# Shaping an antibody against a YlxR domain

The target is a YlxR domain-containing protein from an unclassified Candidatus Epulonipiscium. The site is mainly helical, with neighbouring strand and loop residues.

Target sequence, possibly one domain of the protein: MKDKQELIRVVRSNMGTVSIDFTGKSPGRGAYICNNLDCLQRAIKTRGLERSFKTAVPKCIYEELLRQGSV

Starting antibody Fv: VH: EVKLDETGGGLVQPGRPMKLSCVASGFKFEKTSMNWVRQSPEKGLEWVAQILAELLDSETYYSDSVKGRFTISRDDSKSSVYLQMNNLRVEDMGIYYCTGEFGSKDYWGQGTSVTVSS VL: DVVMTQTPLSLPVSLGDQASISCRSSQSLDQLLARYYPRWYLQKPGQSPKVLIYKVSNRASGVPDRFSGSGSGTDFTLKISRVEAEDLGVYFCSQYYNQRETFGGGTKLEIK

Co-folded model of the target and the binder:
């Protein structure tokens, strides 16, 4: 049984924009979030990405993570 | 097993209102962001409005062509999404699809037809 | 808004032919969330669109491996290696950037 394909890298660029990094190599400060609803709910409720990046994270980032996190 | 069932379309005169409904089943509706997309011969497929899941505060977004005239809403207890369309114009006519996205899955209904004519 | 320009508008084929459909965006999709969204849909007569390809190159569940997607930047391509009768219909690409989804104008794949 494969272990989780569950970590998605989110990156804050040097210009301060936040995006999902599907390559793992996009430049900028990275944070990792697991690829399931419970993890995403926790990240939203705790503002974990906002704290890690020290910037507002648009809700469209979280909406896109929800799209990517279910197979 | 997934179903999205749009209703409420029909013939309407320009300037009048119409409300579309979409009832969903077969997936976790309350965790899914929902959209309306319309299709016409002149403009093809055109996204109209989106409402995010409750986890994202049910935020709403509108295309510029309908902003201020259309209102998207949802009732998770009825697994339903709605589109209130006010001050309809001829360019609003088309087939309106209710769509939902959860993970990589993209759900579309069969569509309901809106005809705007005198 | 990002305009998706789809070519050709009509693509007549014989069964078994290869087919290639192109979408070009009015601005690069390499930035932010846009780079991994592009999708391809097939709409068969009398039906709503159904997703074939998502995230540029990933086949949706149940989609045969004769369908493939590729691209980056402004240029995206759907290829069908051997067209079958069930593949006929209208194909649409789409992109999503900054909370705005836009669609290509469609390509009708038909027998000729």
């Amino acid at each position: 049984m494969k272990d989780k394909q569950e970590l998605i890298r989110v990156v804050r660029s040097n210009m301060g924009t936040v995006s999902i990094d599907f390559t793992g190599k996009s430049p900028g400060r990275g944070a990792y979030i697991c690829n399931n609803l419970d993890c995403l709910q926790r990240a939203i409720k705790t503002r974990g990405l906002e704290r890690s990046f020290k910037t507002a994270v648009p809700k469209c980032i979280y909406e896109e993570l929800l799209r990517q996190g279910s197979v | 097993e997934v179903k999205l069932d749009e209703t409420g379309g029909g013939l309407v005169q320009p300037g009048r209102p119409m409300k579309l409904s979409c009832v969903a089943s077969g997936f976790k509706f309350e965790k899914t962001s929902m959209n309306w997309v319309r299709q016409s011969p002149e403009k093809g497929l055109e996204w109209v409005a989106q409402i995010l899941a409750e986890l994202l505060d049910s935020e709403t977004y509108y295309s510029d062509s309908v902003k201020g005239r259309f209102t998207i809403s949802r009732d998770d207890s009825k697994s339903s999404v709605y589109l209130q369309m006010n001050n309809l114009r001829v360019e609003d006519m088309g087939i309106y699809y209710c769509t939902g996205e959860f993970g990589s899955k993209d759900y579309w209904g069969q569509g309901t037809s809106v005809t705007v004519s005198s | 808004d990002v305009v998706m320009t789809q070519t050709p508008l009509s693509l007549p084929v014989s069964l078994g032919d290869q087919a290639s459909i192109s979408c070009r965006s009015s601005q690069s999709l390499d930035q932010l969330l846009a780079r991994y969204y592009p999708r391809w849909y097939l709409q068969k007569p009398g039906q709503s669109p159904k997703v074939l390809i998502y995230k540029v190159s990933n086949r949706a569940s149940g989609v045969p491996d004769r369908f493939s997607g590729s691209g980056s930047g402004t240029d995206f391509t759907l290829k069908i290696s051997r067209v079958e009768a069930e593949d006929l219909g209208v194909y649409f690409c789409s992109q999503y950037y900054n909370q705005r989804e836009t669609f290509g104008g469609g390509t009708k794949l038909e027998i000729k």

All structures and binding changes here are computational predictions, not laboratory observations. Numbering runs sequentially along each chain rather than following an antibody scheme. Each variant is built on the running best and compared with it, and its substitutions carry forward only if it is superior.

## Variant 1

Q: What follows from changing heavy-chain lysine 31 to tyrosine, light-chain arginine 35 to asparagine and light-chain glutamine 99 to phenylalanine?

A: A predicted gain makes this the running best. Heavy-chain Tyr31 keeps the contact with target Leu37 and adds a hydrogen bond to Gln41. Light-chain Asn35 engages the target's Cys60 backbone and Glu64, where arginine had no stable partner. Light-chain Phe99 extends its position's contact from target Cys60 to Lys59 and Glu63. Any of the three may contribute.

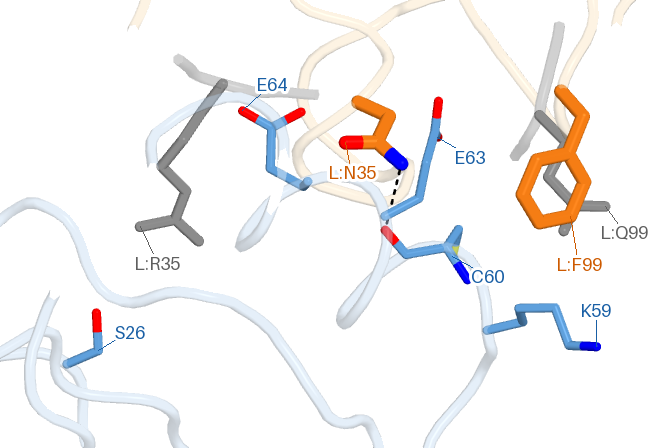
Light-chain glutamine 99 to phenylalanine and arginine 35 to asparagine, with old side chains gray, new ones orange, and target residues including Lys59, Cys60, Glu63 and Glu64 blue. Only one of the repeated predictions is pictured each time, with dashes for its possible hydrogen bonds; some don't hold up in repeat predictions, and the text doesn't count them.

## Variant 2

Q: What about heavy-chain leucine 52 to alanine and leucine 56 to glycine, with light-chain asparagine 35 to leucine?

A: The predicted loss is large, and the antibody cannot be placed reliably. Both leucines previously touched target Lys59, and heavy-chain Leu56 also covered target Ile44, Tyr62, Glu63 and Leu66. Removing that hydrophobic bulk is a likely cause, although light-chain Leu35 also lacks asparagine's hydrogen-bonding group.

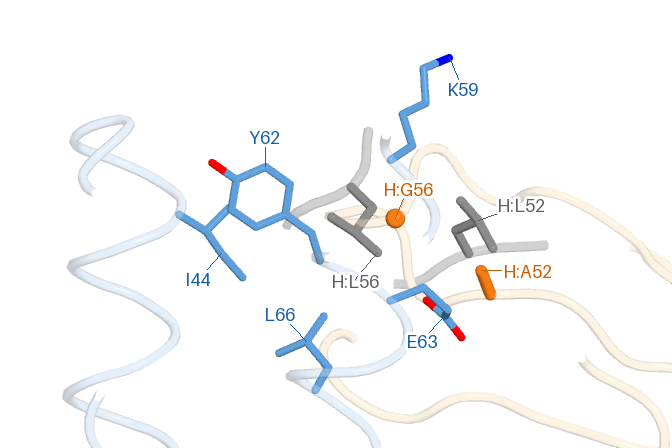
Heavy-chain leucine 56 to glycine and leucine 52 to alanine, near target Lys59, Tyr62 and Leu66.

## Variant 3

Q: How do heavy-chain lysine 28 to phenylalanine and phenylalanine 102 to leucine fare with light-chain tyrosine 96 to lysine?

A: Predicted binding is essentially unchanged. Heavy-chain Phe28 still meets target Leu37, which heavy-chain Leu102 now also reaches. Light-chain Lys96 loses the hydrogen bond to target Glu63 and puts positive charge beside Arg67, perhaps cancelling the extra packing.

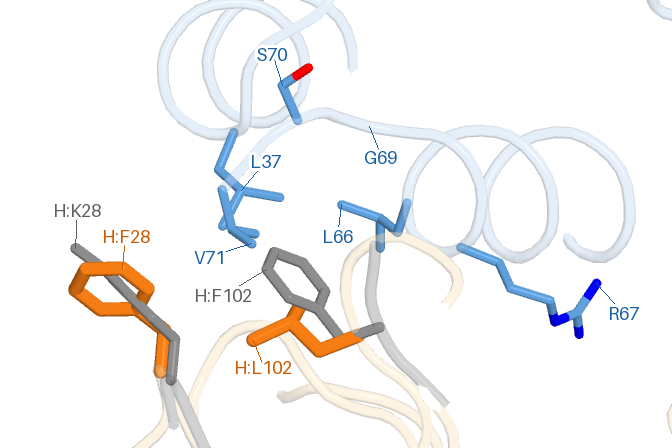
Heavy-chain phenylalanine 102 to leucine and lysine 28 to phenylalanine, near target Leu37 and Val71.

## Variant 4

Q: What comes of heavy-chain leucine 55 to tyrosine and light-chain tyrosine 96 to histidine?

A: The modelled interface deteriorates sharply, leaving no dependable arrangement. Heavy-chain Leu55 rested against target Gln41, Ile44 and Lys45, where a ring may be too bulky. The shorter light-chain histidine may also fail to reach target Glu63.

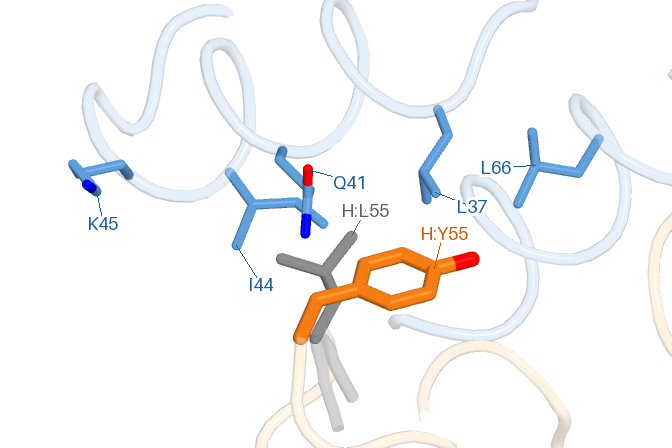
Heavy-chain leucine 55 to tyrosine, near target Gln41, Ile44 and Lys45.

## Variant 5

Q: What happens with heavy-chain phenylalanine 102 to valine and light-chain alanine 34 to glycine?

A: The pair is predicted to improve binding and is kept. Heavy-chain Val102 gives up packing against target Val71, and both new residues only graze the target. Elsewhere, hydrogen bonds form from heavy-chain Tyr31 to target Asp38 and from light-chain Lys55 to target Gln68. Smaller side chains may let their neighbours settle.

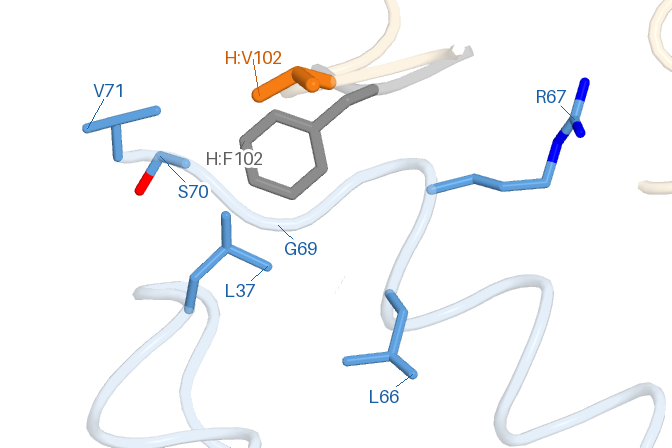
Heavy-chain phenylalanine 102 to valine, near target Leu37, Arg67 and Val71.

## Variant 6

Q: What is the effect of heavy-chain tyrosine 31 to histidine and glutamate 59 to histidine, plus light-chain tyrosine 37 to phenylalanine?

A: The predicted effect is strongly negative. Heavy-chain His31 holds target Gln41 but loses Leu37 and Asp38. Heavy-chain His59 touches target Lys59 without the former salt bridge, and light-chain Phe37 leaves target Glu64. Light-chain Tyr96 also releases target Glu63, so several losses may add up.

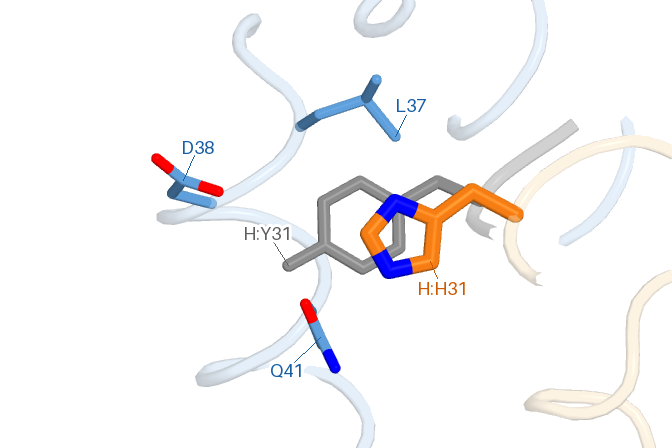
Heavy-chain tyrosine 31 to histidine, near target Leu37, Asp38 and Gln41.

## Variant 7

Q: How do heavy-chain leucine 55 to isoleucine, glutamate 101 to valine and glycine 103 to glutamine fare?

A: The variant is superior by the score and becomes the running best. Heavy-chain Ile55 retains target Gln41, Ile44 and Lys45 but not Leu66. Heavy-chain Val101 lies against target Arg67 without the salt bridge. Heavy-chain Gln103 keeps a backbone hydrogen bond to target Arg67 and trades one to Gly69 for packing against Ser70. These contacts do not readily explain the gain.

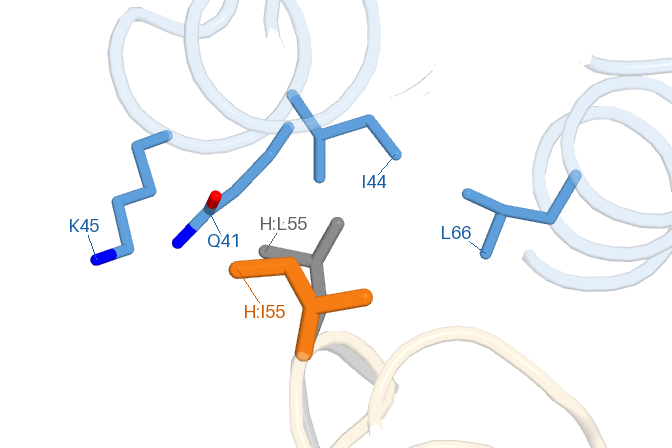
Heavy-chain leucine 55 to isoleucine, near target Gln41, Ile44, Lys45 and Leu66.

## Variant 8

Q: What about heavy-chain glutamate 30 to serine, valine 101 to glutamate and serine 104 to aspartate?

A: Together they are predicted to impair binding. Heavy-chain Glu101 restores the salt bridge to target Arg67, heavy-chain Asp104 adds contact with target Gln68, and heavy-chain position 30 stays unengaged. Stripping water from two carboxylates may cost more than these contacts repay.

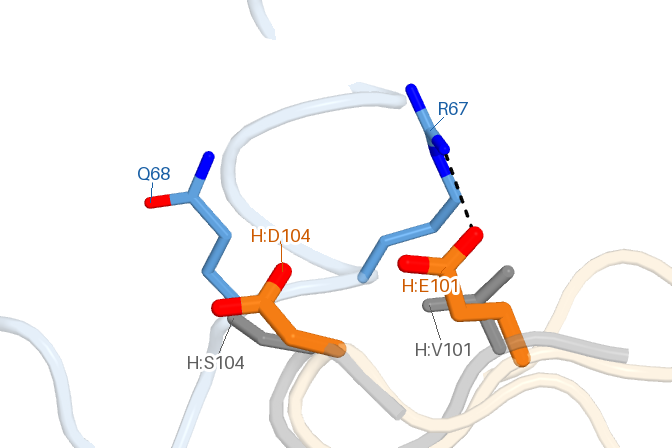
Heavy-chain serine 104 to aspartate and valine 101 to glutamate, near target Arg67 and Gln68.

## Variant 9

Q: What follows from heavy-chain lysine 28 to leucine, leucine 56 to lysine and serine 104 to glutamate?

A: A large predicted loss follows, with no trustworthy model of the complex. Heavy-chain Lys28 had formed a salt bridge with target Asp38, which leucine cannot do. Heavy-chain Lys56 would bring charge against target Tyr62 and Leu66, beside the positive Lys59, a plausible mismatch.

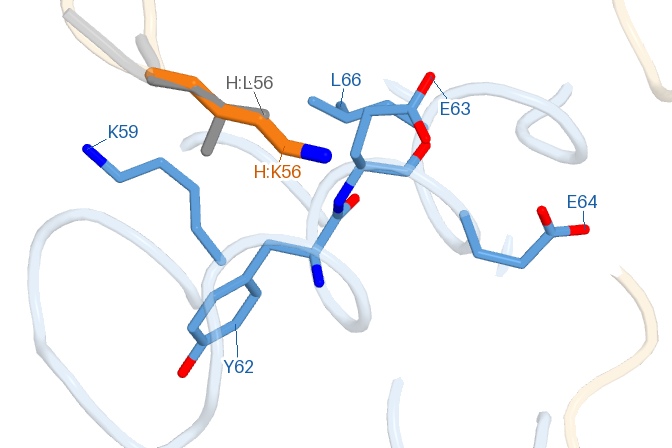
Heavy-chain leucine 56 to lysine, overlaid on the earlier pose near target Lys59, Tyr62 and Leu66.

## Variant 10

Q: What happens with heavy-chain lysine 28 to phenylalanine, serine 33 to aspartate and glutamate 59 to lysine?

A: This variant is far inferior by the score, and its placement is uncertain. The substitutions remove salt-bridge partners of target Asp38 and Lys59. Repulsion may add to this, since heavy-chain Asp33 would face target Glu63 and the new lysine would face target Lys59.

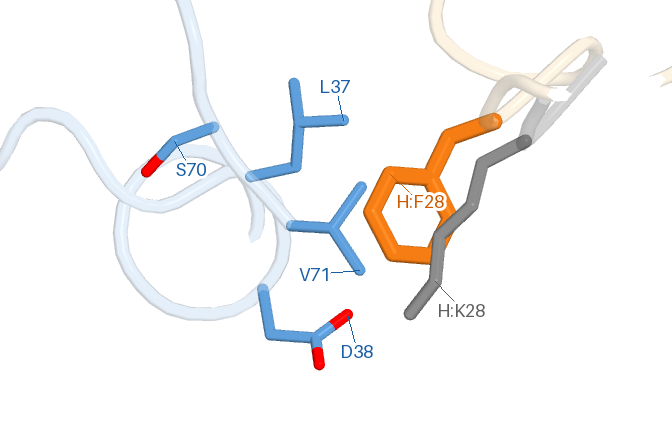
Heavy-chain lysine 28 to phenylalanine, overlaid on the earlier pose near target Leu37 and Asp38.

## Variant 11

Q: How do heavy-chain leucine 56 to lysine and serine 104 to valine fare with light-chain phenylalanine 99 to isoleucine?

A: They are predicted to impair binding severely, and no clear pose emerges. Lysine again replaces the leucine that covered target Tyr62 and Leu66, while the ring spanning target Lys59, Cys60 and Glu63 disappears. The repeat casts suspicion on heavy-chain Lys56 without isolating it.

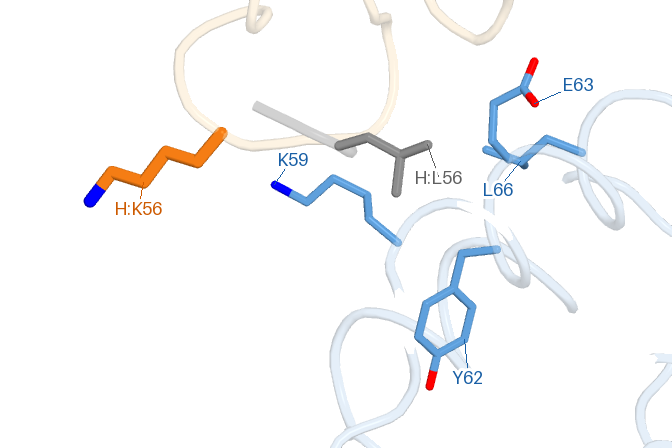
Heavy-chain leucine 56 to lysine, overlaid on the earlier pose near target Tyr62, Glu63 and Leu66.

## Variant 12

Q: What comes of heavy-chain serine 33 to arginine, with light-chain glycine 34 to phenylalanine and phenylalanine 99 to tyrosine?

A: The modelled interface deteriorates greatly. Heavy-chain Arg33 gains a salt bridge to target Glu63, and light-chain Phe34 reaches target Glu64. However, light-chain Tyr99 retains only target Cys60, and heavy-chain Leu52 and Leu56 both lose target Lys59. The added bulk may disturb existing packing.

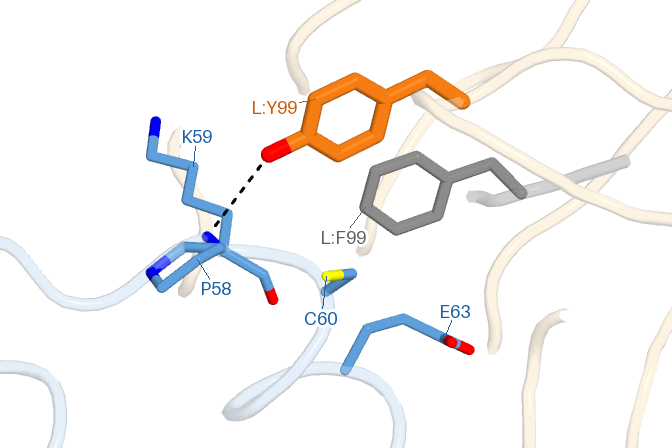
Light-chain phenylalanine 99 to tyrosine, near target Lys59, Cys60 and Glu63.

## Variant 13

Q: What about heavy-chain tyrosine 31 to tryptophan, glutamine 50 to glutamate and serine 104 to proline?

A: The result is a large predicted loss. Heavy-chain Trp31 reaches target Leu66 but forfeits hydrogen bonds to Asp38 and Gln41. Heavy-chain Glu50 pairs with target Arg67 yet sits near the negative Glu63. Heavy-chain Pro104, lacking an amide hydrogen, loses the backbone bond to target Arg67. Each could contribute.

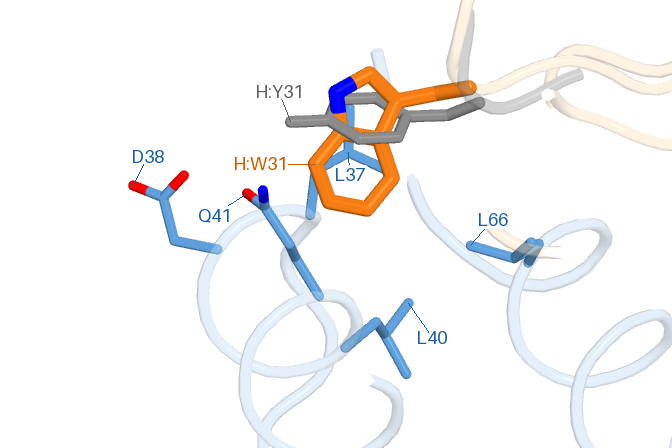
Heavy-chain tyrosine 31 to tryptophan, near target Leu37, Asp38, Gln41 and Leu66.

## Variant 14

Q: What is the effect of heavy-chain glutamine 103 to isoleucine, with light-chain tyrosine 36 to serine and tyrosine 96 to phenylalanine?

A: The predicted effect is negative. Heavy-chain Ile103 touches target Ser70 and Val71 but loses the backbone bond to Arg67. Light-chain Phe96 lacks the hydroxyl that bonded to target Glu63. These lost bonds are likelier causes than light-chain position 36, which has no lasting contact before or after.

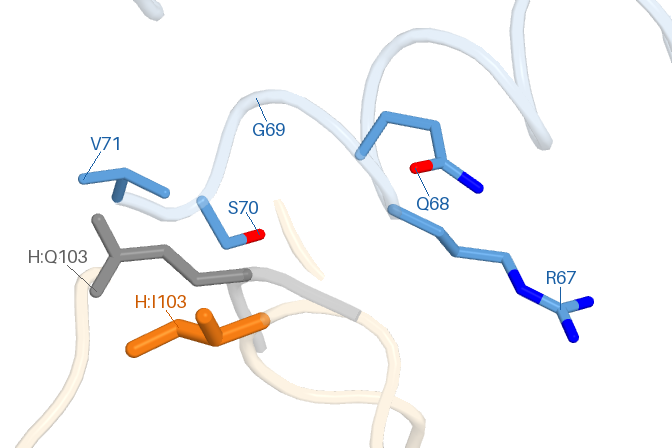
Heavy-chain glutamine 103 to isoleucine, near target Arg67, Ser70 and Val71.

## Variant 15

Q: What follows from heavy-chain serine 104 to asparagine, with light-chain glutamine 31 to leucine and tyrosine 37 to aspartate?

A: The modelled interface improves, and all three carry forward. Heavy-chain Asn104 keeps the backbone bond to target Arg67 and adds contact with Gln68, as aspartate did, but without a charge. Light-chain Asp37 and Lys55 gain salt bridges to target Arg67 and Glu64 respectively, while light-chain position 31 stays unengaged. The credit cannot be divided.

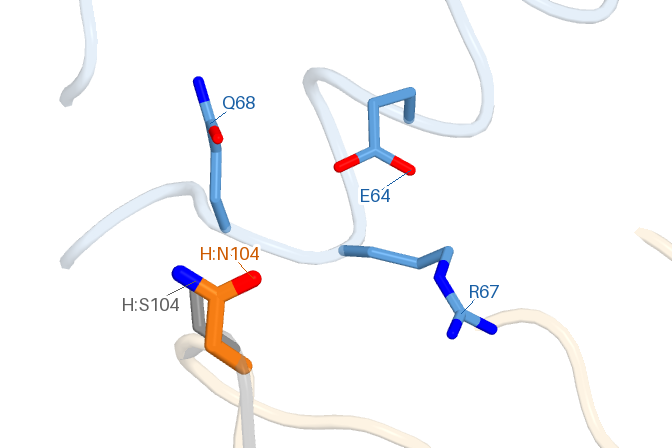
Heavy-chain serine 104 to asparagine, near target Glu64, Arg67 and Gln68.

## Variant 16

Q: How does heavy-chain glutamine 103 to asparagine fare with light-chain leucine 32 to serine and tyrosine 36 to serine?

A: The predicted effect is about neutral, so the running best stands. Heavy-chain Asn103 preserves the contacts with target Arg67 and Ser70, suggesting that either amide fits. The new serines make little or no contact, and heavy-chain Tyr31 loses its bond to target Asp38.

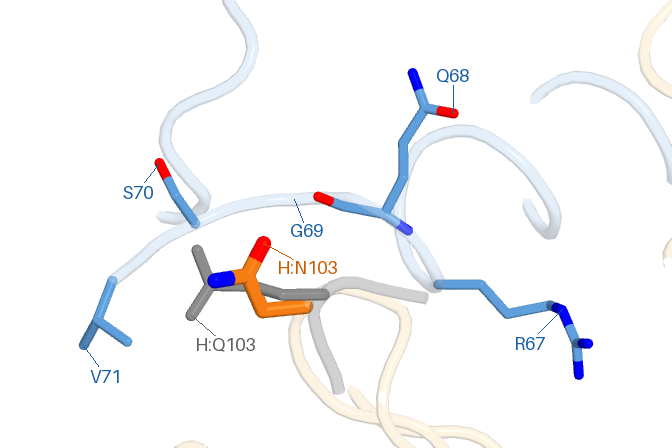
Heavy-chain glutamine 103 to asparagine, near target Arg67 and Ser70.

## Variant 17

Q: What happens with heavy-chain alanine 53 to proline and light-chain aspartate 37 to glycine?

A: The pair yields a predicted gain and is kept. Heavy-chain Pro53, like alanine, only brushes target Leu66, and light-chain Gly37 gives up the salt bridge to target Arg67. Elsewhere, heavy-chain Lys28 gains contact with target Leu37, and heavy-chain Ser33 and Leu52 engage target Glu63. Proline may help indirectly by steadying its loop.

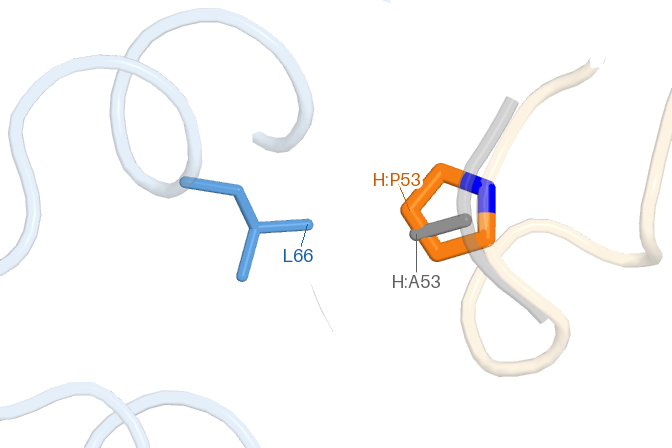
Heavy-chain alanine 53 to proline, near target Leu66.

## What the target wants

Variant 17 is the overall best, with a confidently modelled interface and a large predicted gain over the start.

Its sequence: VH: EVKLDETGGGLVQPGRPMKLSCVASGFKFEYTSMNWVRQSPEKGLEWVAQILPEILDSETYYSDSVKGRFTISRDDSKSSVYLQMNNLRVEDMGIYYCTGVVQNKDYWGQGTSVTVSS VL: DVVMTQTPLSLPVSLGDQASISCRSSQSLDLLLGNYGPRWYLQKPGQSPKVLIYKVSNRASGVPDRFSGSGSGTDFTLKISRVEAEDLGVYFCSQYYNFRETFGGGTKLEIK

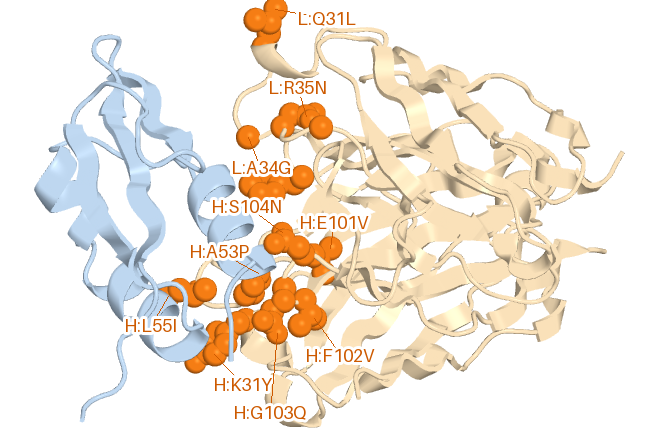
The final complex, with the target pale blue, the binder pale orange and side chains that differ from the start as orange spheres.

Because substitutions come in groups, preferences at single positions are inferences.

In the first two heavy-chain binding loops, the predictions favor Tyr31, which both packs and hydrogen bonds around target Leu37, Asp38 and Gln41. They favor aliphatic side chains at heavy-chain positions 52, 55 and 56, against the target's helices. Complementary charges flank these, with heavy-chain Lys28 facing target Asp38 and heavy-chain Asp57 and Glu59 facing target Lys59.

In the third heavy-chain loop, they favor valines at 101 and 102, and neutral amides at 103 and 104 that preserve backbone bonds to target Arg67. Salt bridges to that arginine appear dispensable. On the light chain, they favor Tyr96 for its hydrogen bond to target Glu63, a phenylalanine at 99 over target Lys59 and Cys60, and a lysine at 55 beside target Glu64 and Gln68.

The predictions argue against glycine or lysine at heavy-chain 56, a ring at heavy-chain 55, charge at heavy-chain 33, proline at heavy-chain 104, and losing the acid at heavy-chain 59.